Reading a nanobody interface on an Enterocloster Fe-S metabolism protein

The surface this nanobody covers is mostly helical, a patch of leucine, tyrosine and methionine side chains interspersed with acidic ones. It belongs to an Fe-S metabolism associated domain-containing protein from Enterocloster.

Target sequence: MASLQLLYQWCERFHQADLLEQYDILLEQGMKLKEDAAICLEEYKIPGCKVNFYLNVYRREGKLKIRARSDSLLVCGVIAILKEIYEEDTEEICAKGGPMKLVEAIEDRIINPDIKQNGLKKLCEAMEMAAEVR

Starting nanobody: QVQLQESGGGLVQPGGSLRLSCAASGSTFRIKPAGWYRQAPGKQREPVAISASEDETVYAEPVKGRFTISRDNAQNKVYLQMNSLKPEDTAVYYCWLFTDGDDERSWGQGTQVTVSS

Folding the sequences together gives this model.
């Protein structure tokens, strides 16, 4: 399972990293997230999150497509990693609770619990739902 | 394309101070995250300090309280004030930054800092 293996590798990388290293990883990954002006519309905006957070997750040709963006560069870093793990796997093993393992590996001092609960968790749930429908 | 030039390194006694400067030049740009790495002889590069924005900074534990990163966006400069220097701070120091429109870091060529009696 390529996506499960990648997930565990990323989780281990965060578990071994101190605060500065986690920050550095997420900044680098967030800068890699391509611009997507079309996602930054009210119809895609997650309500109730302290930062602006937009998502549209679906399947196309058997692959999970994760369109998301935030005005938080660190959140964009998580989005970029989730896309790396899950978008290329045509067999799509986005197990329940899987994406949240990545989020939980990141220190709360780097991404506060409110953003995790009210933003990133909703992204993870959307990913799990899209994976099951197809 | 952005070019980075570090300066301010040198030889200093333990307990001394140095201020590193990183000048960014090129086409019109805005500096986004910026920071400093260092590489001691025979070791891998390691992060030292990050300025995520003008108001948000993060430091490696060994330098916390001794080093201060700052920036001057009007002059396109990033600084690292290094106080209470120790022999273990001896390394080549590299600045890096992202600009608007870039998805990869720009790196400087490095400046040597040597802390020795």
């Amino acid at each position: 399972m390529a996506s499960l293996q990648l997930l565990y590798q990323w989780c281990e990388r965060f578990h071994q990293a101190d605060l500065l290293e986690q920050y550095d990883i997420l900044l680098e990954q967030g800068m890699k997230l391509k611009e997507d002006a079309a996602i930054c519309l009210e119809e895609y905006k997650i309500p109730g999150c302290k930062v602006n957070f937009y998502l549209n997750v679906y399947r196309r040709e058997g692959k999970l497509k994760i369109r998301a963006r935030s005005d938080s560069l660190l959140v964009c870093g998580v989005i970029a990693i989730l896309k790396e793990i899950y978008e290329e796997d045509t067999e799509e093993i986005c197990a329940k609770g899987g994406p949240m393992k990545l989020v939980e590996a990141i220190e709360d001092r780097i991404i506060n619990p409110d953003i995790k609960q009210n933003g990133l968790k909703k992204l993870c749930e959307a990913m799990e739902m899209a994976a099951e429908v197809r | 394309q952005v070019q980075l030039q570090e300066s301010g390194g040198g030889l200093v006694q333990p307990g001394g101070s140095l201020r590193l400067s990183c000048a960014a030049s090129g086409s019109t740009f805005r500096i986004k995250p910026a920071g400093w790495y260092r590489q001691a002889p025979g070791k891998q590069r390691e992060p030292v300090a990050i300025s995520a924005s003008e108001d948000e900074t993060v430091y490696a534990e060994p330098v916390k309280g001794r080093f201060t990163i700052s920036r001057d966006n009007a002059q396109n400069k990033v600084y690292l004030q290094m106080n209470s220097l120790k022999p273990e701070d001896t390394a080549v120091y590299y600045c890096w930054l992202f600009t608007d429109g870039d998805d990869e870091r720009s790196w400087g060529q490095g400046t040597q800092v040597t802390v020795s009696s």

All structures and outcomes here are computed, and none has been tested in the laboratory. Residues are numbered sequentially along each chain, without an antibody numbering scheme. Each mutant is built on and compared with the baseline, the best design so far. Changes are always in the binder.

Mutant 1. Problem: Binder I50 in CDR2 rests against target L20, Y23, D24 and L27, while D103 in CDR3 only grazes target M31 and K32. What does I50V+D103Y do? Solution: Predicted binding is greatly reduced, and no reliable pose emerges. Shortening a central side chain may leave a gap, but the two changes cannot be judged separately.

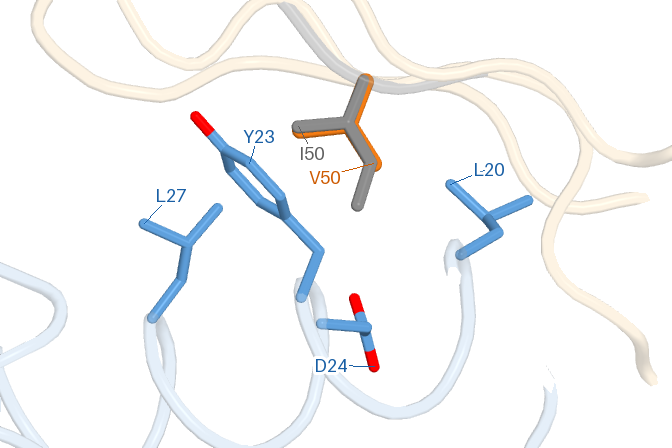
I50V laid onto the baseline's pose, with the old side chain gray, the new one orange, and target L20, Y23, D24 and L27 blue. Only one of the repeated predictions is pictured each time, with dashes for its possible hydrogen bonds; the text goes by what most predictions agree on, which may be fewer bonds.

Mutant 2. Problem: Binder P33 in CDR1 lies against target L27 and L73, and D103 skims M31 and K32. How does P33T+D103V fare? Solution: It comes out far behind in the prediction, with no dependable placement. A polar threonine may suit the two leucines poorly, though D103V could also be responsible.

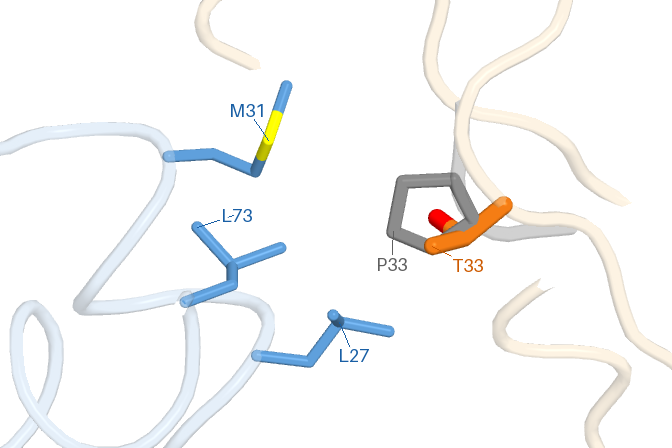
P33T beside target L27, M31 and L73.

Mutant 3. Problem: Binder E56 in CDR2 both touches and hydrogen bonds to target Y23. What follows from E56I? Solution: Predicted binding is improved, and E56I joins the baseline. I56 keeps the contact without the hydrogen bond, and binder V58 now reaches target L19. A nonpolar neighbor probably suits the tyrosine ring better than a charged one.

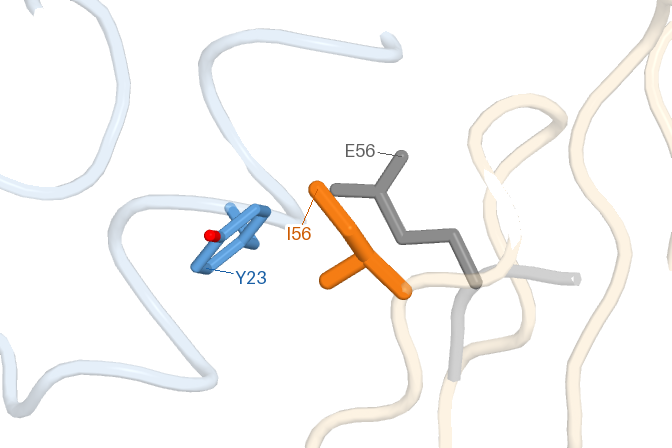
E56I beside target Y23.

Mutant 4. Problem: Binder Y59 in CDR2 makes only glancing contact with target L20. What is the effect of Y59W? Solution: The calculation strongly disfavors it. W59 is just as marginal to the interface, so the contacts do not explain the loss.

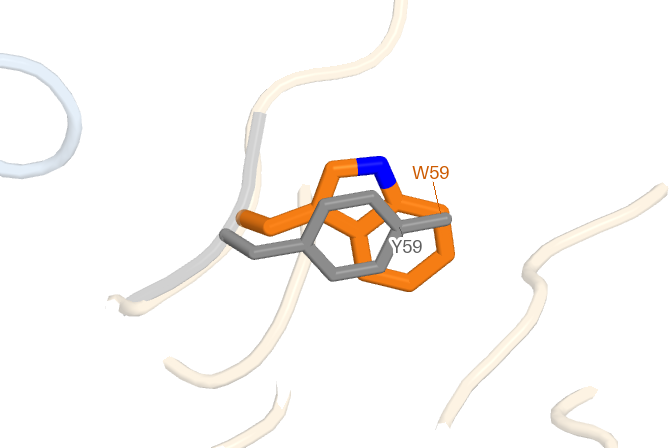
Y59W, with no target residue close enough to draw.

Mutant 5. Problem: Binder F98 in CDR3 sits against target E28 and M31. How does F98Y compare? Solution: The modelled interaction gets stronger, and F98Y is carried forward. Y98 stays on M31 but leaves E28, and binder R105 loses a hydrogen bond to the backbone of target D24. The added hydroxyl may suit this partly polar edge, although no new contact accounts for the gain.

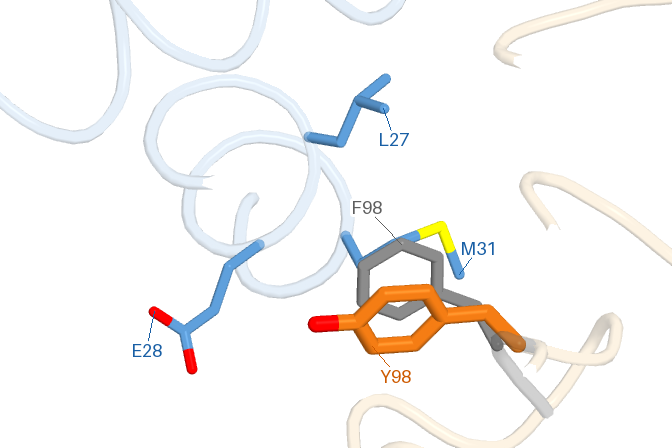
F98Y with target L27, E28 and M31.

Mutant 6. Problem: Binder I50 now contacts target L20, Y23 and D24, and R105 in CDR3 forms a salt bridge with D24. What happens with I50R+R105G? Solution: The pair is predicted to diminish binding sharply, leaving no trustworthy pose. Putting a charge into a largely nonpolar contact and deleting a salt bridge could each be enough.

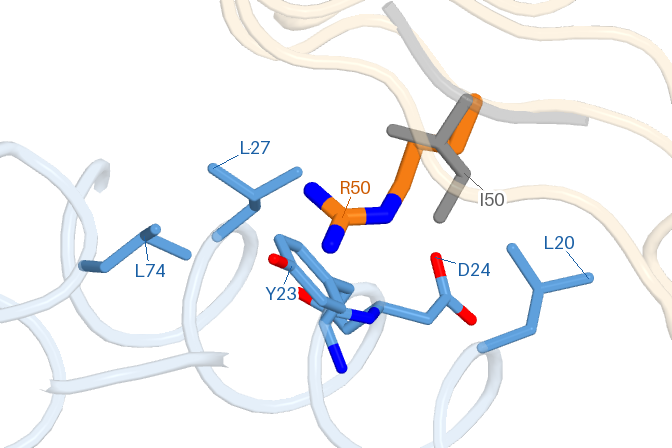
I50R laid onto the baseline's pose, among target L20, Y23, D24, L27 and L74.

Mutant 7. Problem: Binder V58 in CDR2 nestles against target L19, L20 and Y23. What does V58I bring? Solution: Predicted binding is reduced. I58 touches the same residues, and binder R105 regains its hydrogen bond to the D24 backbone. Valine may already fill the available room.

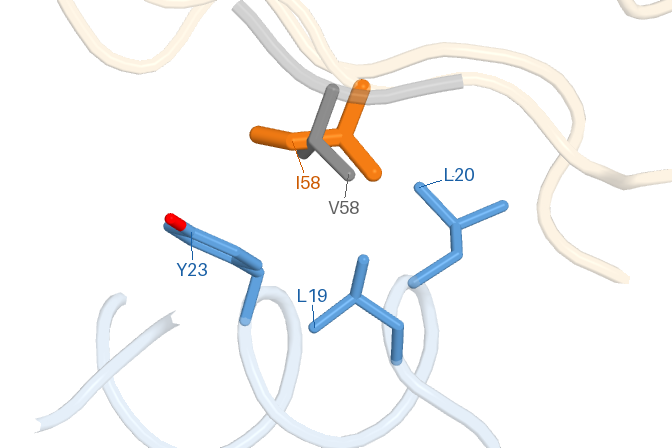
V58I against target L19, L20 and Y23.

Mutant 8. Problem: Binder D102 in CDR3 just brushes target M31. Where does D102V land? Solution: It comes out behind in the prediction. V102 also only brushes M31, and the bond from binder R105 to the D24 backbone reappears. These contacts leave the decline unexplained.

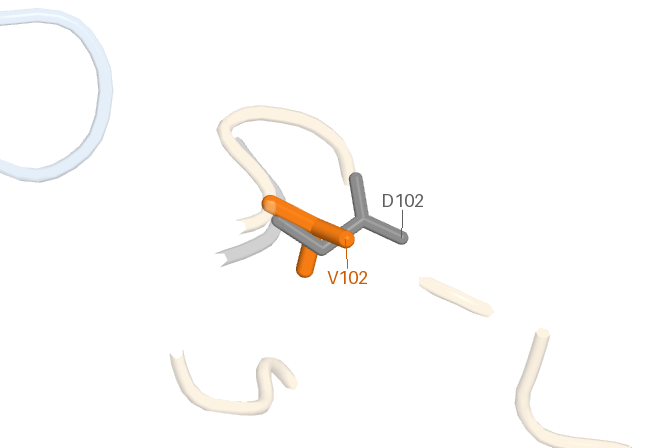
D102V, with no target residue near enough to show.

Mutant 9. Problem: Binder V58 faces target L19, L20 and Y23. What is expected of V58H? Solution: The modelled interaction gets much weaker, and the binder has no convincing placement. Histidine is larger and more polar than valine, so this result, like V58I, suggests a snug nonpolar site.

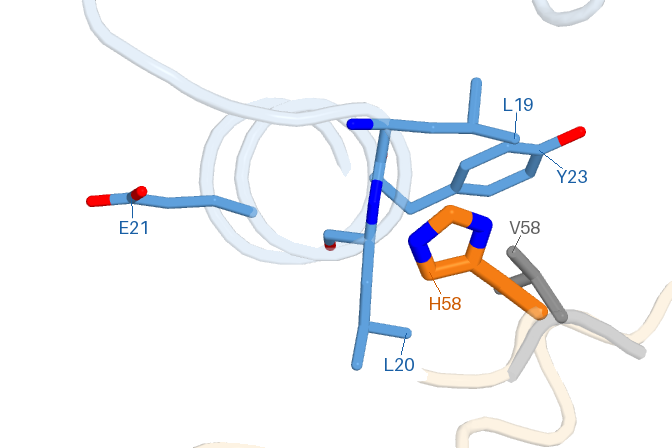
V58H laid onto the baseline's pose, near target L19, L20, E21 and Y23.

Mutant 10. Problem: Binder P33 leans on target L27 and L73. What does P33I do? Solution: It is heavily disfavored by the calculation. I33 touches both leucines, but the pose shifts. Binder Y98 gains target L73, while I50 and I56 lose Y23 and A52 loses L27. In this setting, the bulkier residue seems to pry CDR2 off the helix.

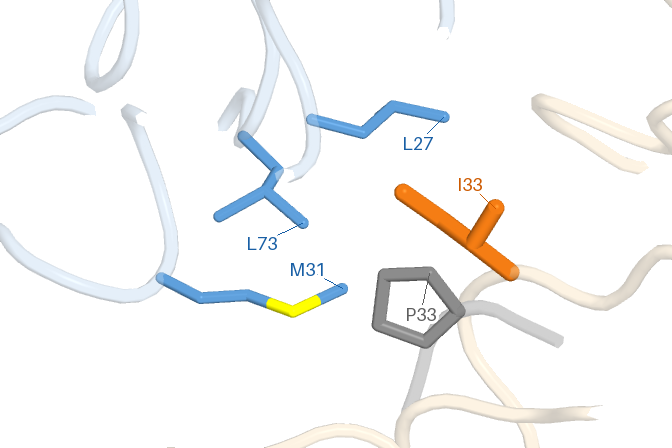
P33I with target L27, M31 and L73.

Mutant 11. Problem: Binder Y98 rests on target M31. How does Y98L fare? Solution: Predicted binding is greatly reduced, even though L98 still meets M31 and binder I50 picks up target L27. A flat aromatic ring may fit against the methionine better than a branched side chain.

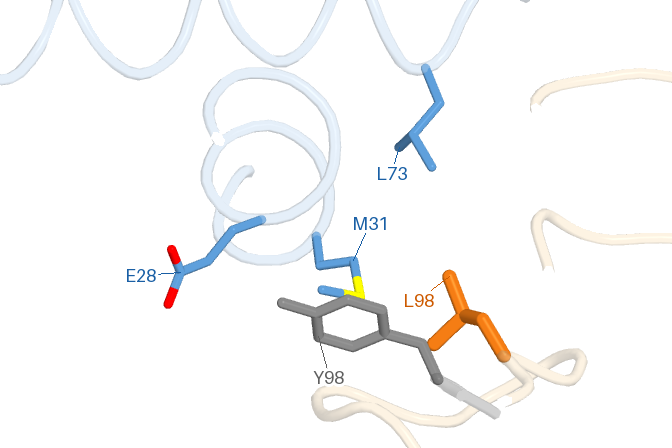
Y98L near target E28, M31 and L73.

Mutant 12. Problem: Starting again from binder Y98 on target M31, what is the effect of Y98V? Solution: The modelled interaction gets weaker. V98 hardly reaches M31, which binder R105 now contacts, and I50 gains target L27 as A52 loses it. This also suggests a preference for a ring, though the contacts do not show why valine costs less than leucine.

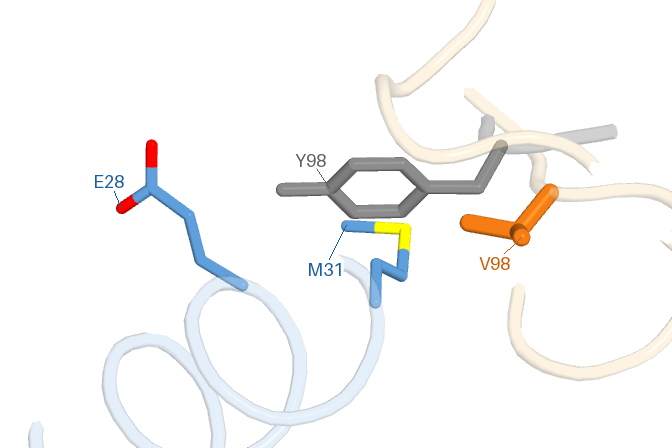
Y98V near target E28 and M31.

Mutant 13. Problem: Binder R105 forms a salt bridge with target D24. What follows from R105I? Solution: It falls far behind in the prediction, with no reliable pose. Isoleucine cannot pair with an aspartate, so this single change suggests that the salt bridge anchors the binder.

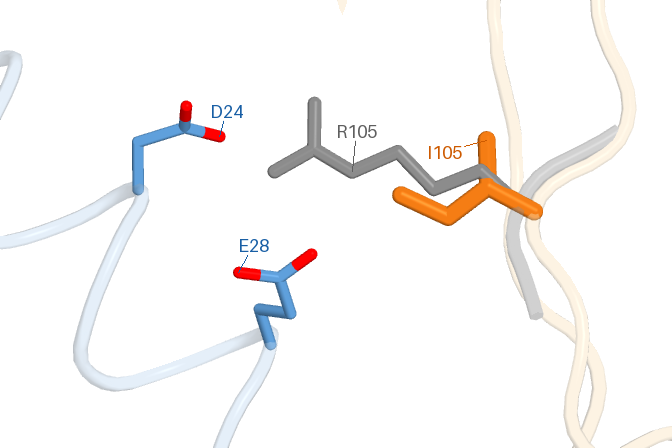
R105I laid onto the baseline's pose, near target D24 and E28.

Mutant 14. Problem: In CDR3, binder T99 grazes target M31, and D103 grazes M31 and K32. How does T99V+D103E compare? Solution: Predicted binding is essentially unchanged, and the baseline stays. V99 has no consistent target contact, E103 skims M31, and binder I50 gains target L27. Both positions seem peripheral enough to accept these mild changes.

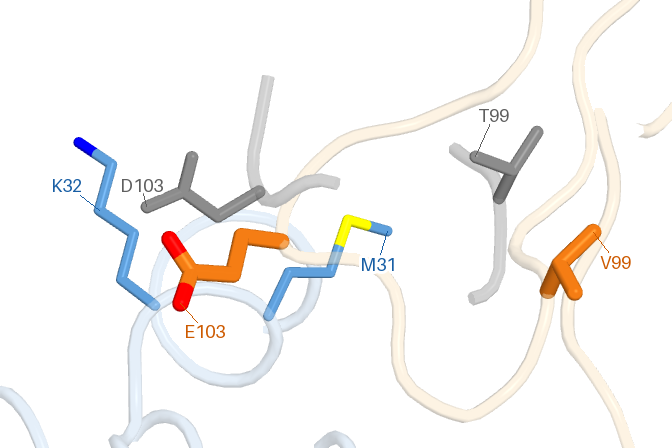
T99V+D103E near target M31 and K32.

Mutant 15. Problem: Binder P33 contacts target L27 and L73, and A52 in CDR2 contacts L27. What happens with P33I+A52Y? Solution: The pair is predicted to boost binding, and both changes enter the baseline. Y52 spreads across target Y23, L27 and L74 and hydrogen bonds to D114, while I33 keeps only L27. Binder P47 gains target D24, I50 gains L27, and Y98 gains L73. Since P33I alone does badly on the same baseline, the tyrosine probably drives the gain, but A52Y is not tested alone.

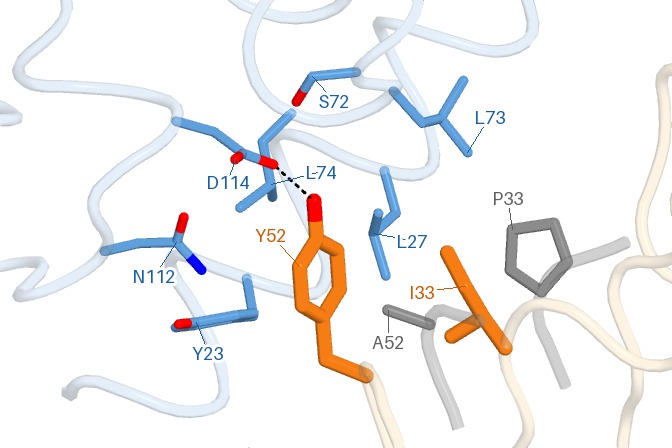
P33I+A52Y with target Y23, L27, L73, L74 and D114.

Mutant 16. Problem: Binder Y52 lies across target Y23, L27 and L74 and hydrogen bonds to D114. What does Y52Q do? Solution: The calculation strongly disfavors it. Q52 touches and hydrogen bonds to Y23 but gives up the other partners, and binder I50 loses target L27. A hydrogen bond apparently cannot replace the ring's broad surface and reach.

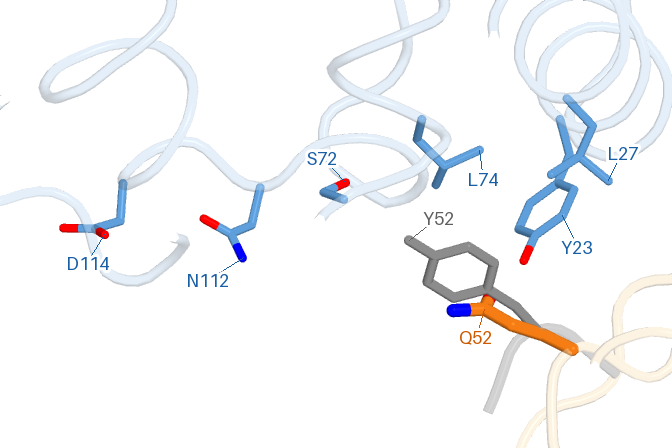
Y52Q among target Y23, L27, L74 and D114.

Mutant 17. Problem: Binder Y52 engages target Y23, L27, L74 and D114, while Y59 brushes L20. Where does Y52N+Y59W land? Solution: The modelled interaction gets much weaker. N52 only skims target N112 and D114, W59 remains marginal at L20, and binder W96 gains L27. Losing the ring probably hurts, but Y59W is also costly alone, so the blame cannot be assigned.

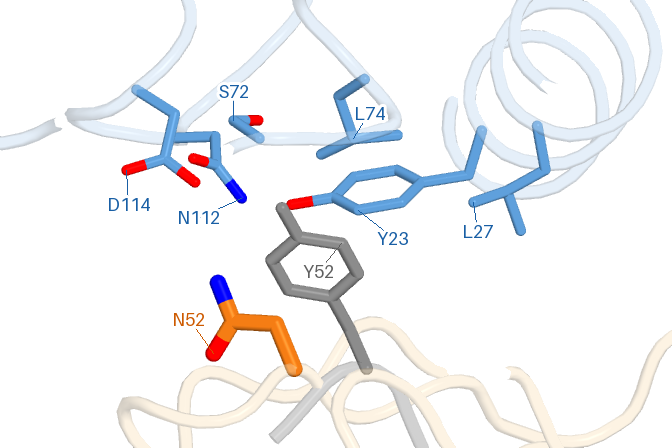
Y52N among target Y23, L27, L74, N112 and D114.

The best design overall is mutant 15, which carries P33I+A52Y+E56I+F98Y. It comes out far ahead of the starting nanobody in the prediction, with a confidently modelled interface.

Final nanobody: QVQLQESGGGLVQPGGSLRLSCAASGSTFRIKIAGWYRQAPGKQREPVAISYSEDITVYAEPVKGRFTISRDNAQNKVYLQMNSLKPEDTAVYYCWLYTDGDDERSWGQGTQVTVSS

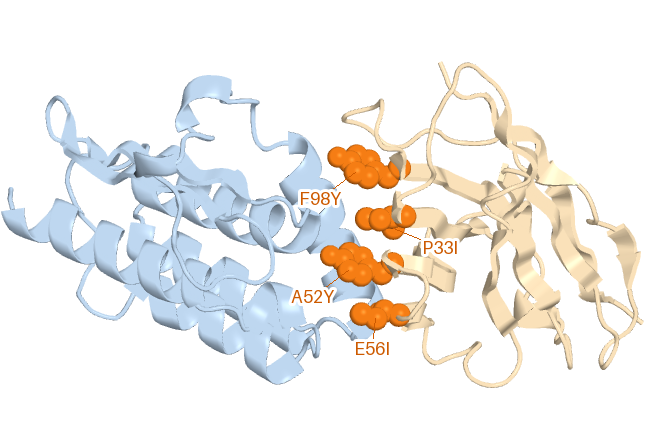
The final complex, with the target pale blue, the binder pale orange, and side chains that differ from the start as orange spheres.

The predictions favor a binder that covers the target's L19, L20, Y23 and L27 with closely fitted nonpolar side chains: isoleucine at binder positions 50 and 56, and valine at 58. They favor tyrosine at 52, whose ring spans target Y23, L27 and L74 while its hydroxyl reaches D114, and tyrosine at 98, against M31 and L73. Isoleucine at 33 is favored only in company with Y52. Target D24 calls for polar partners, supplied by the salt bridge from binder R105 and a hydrogen bond from framework Y37, which no mutant tests. Framework P47 adds contact with L20 and D24.

The calculations argue against enlarging V58, trading Y98 for an aliphatic residue or Y52 for an amide, and removing the charge of R105. Both mutants that replace I50 also fare badly, though each carries a second change. Even positions with little target contact need care, since Y59W and D102V each reduce predicted binding.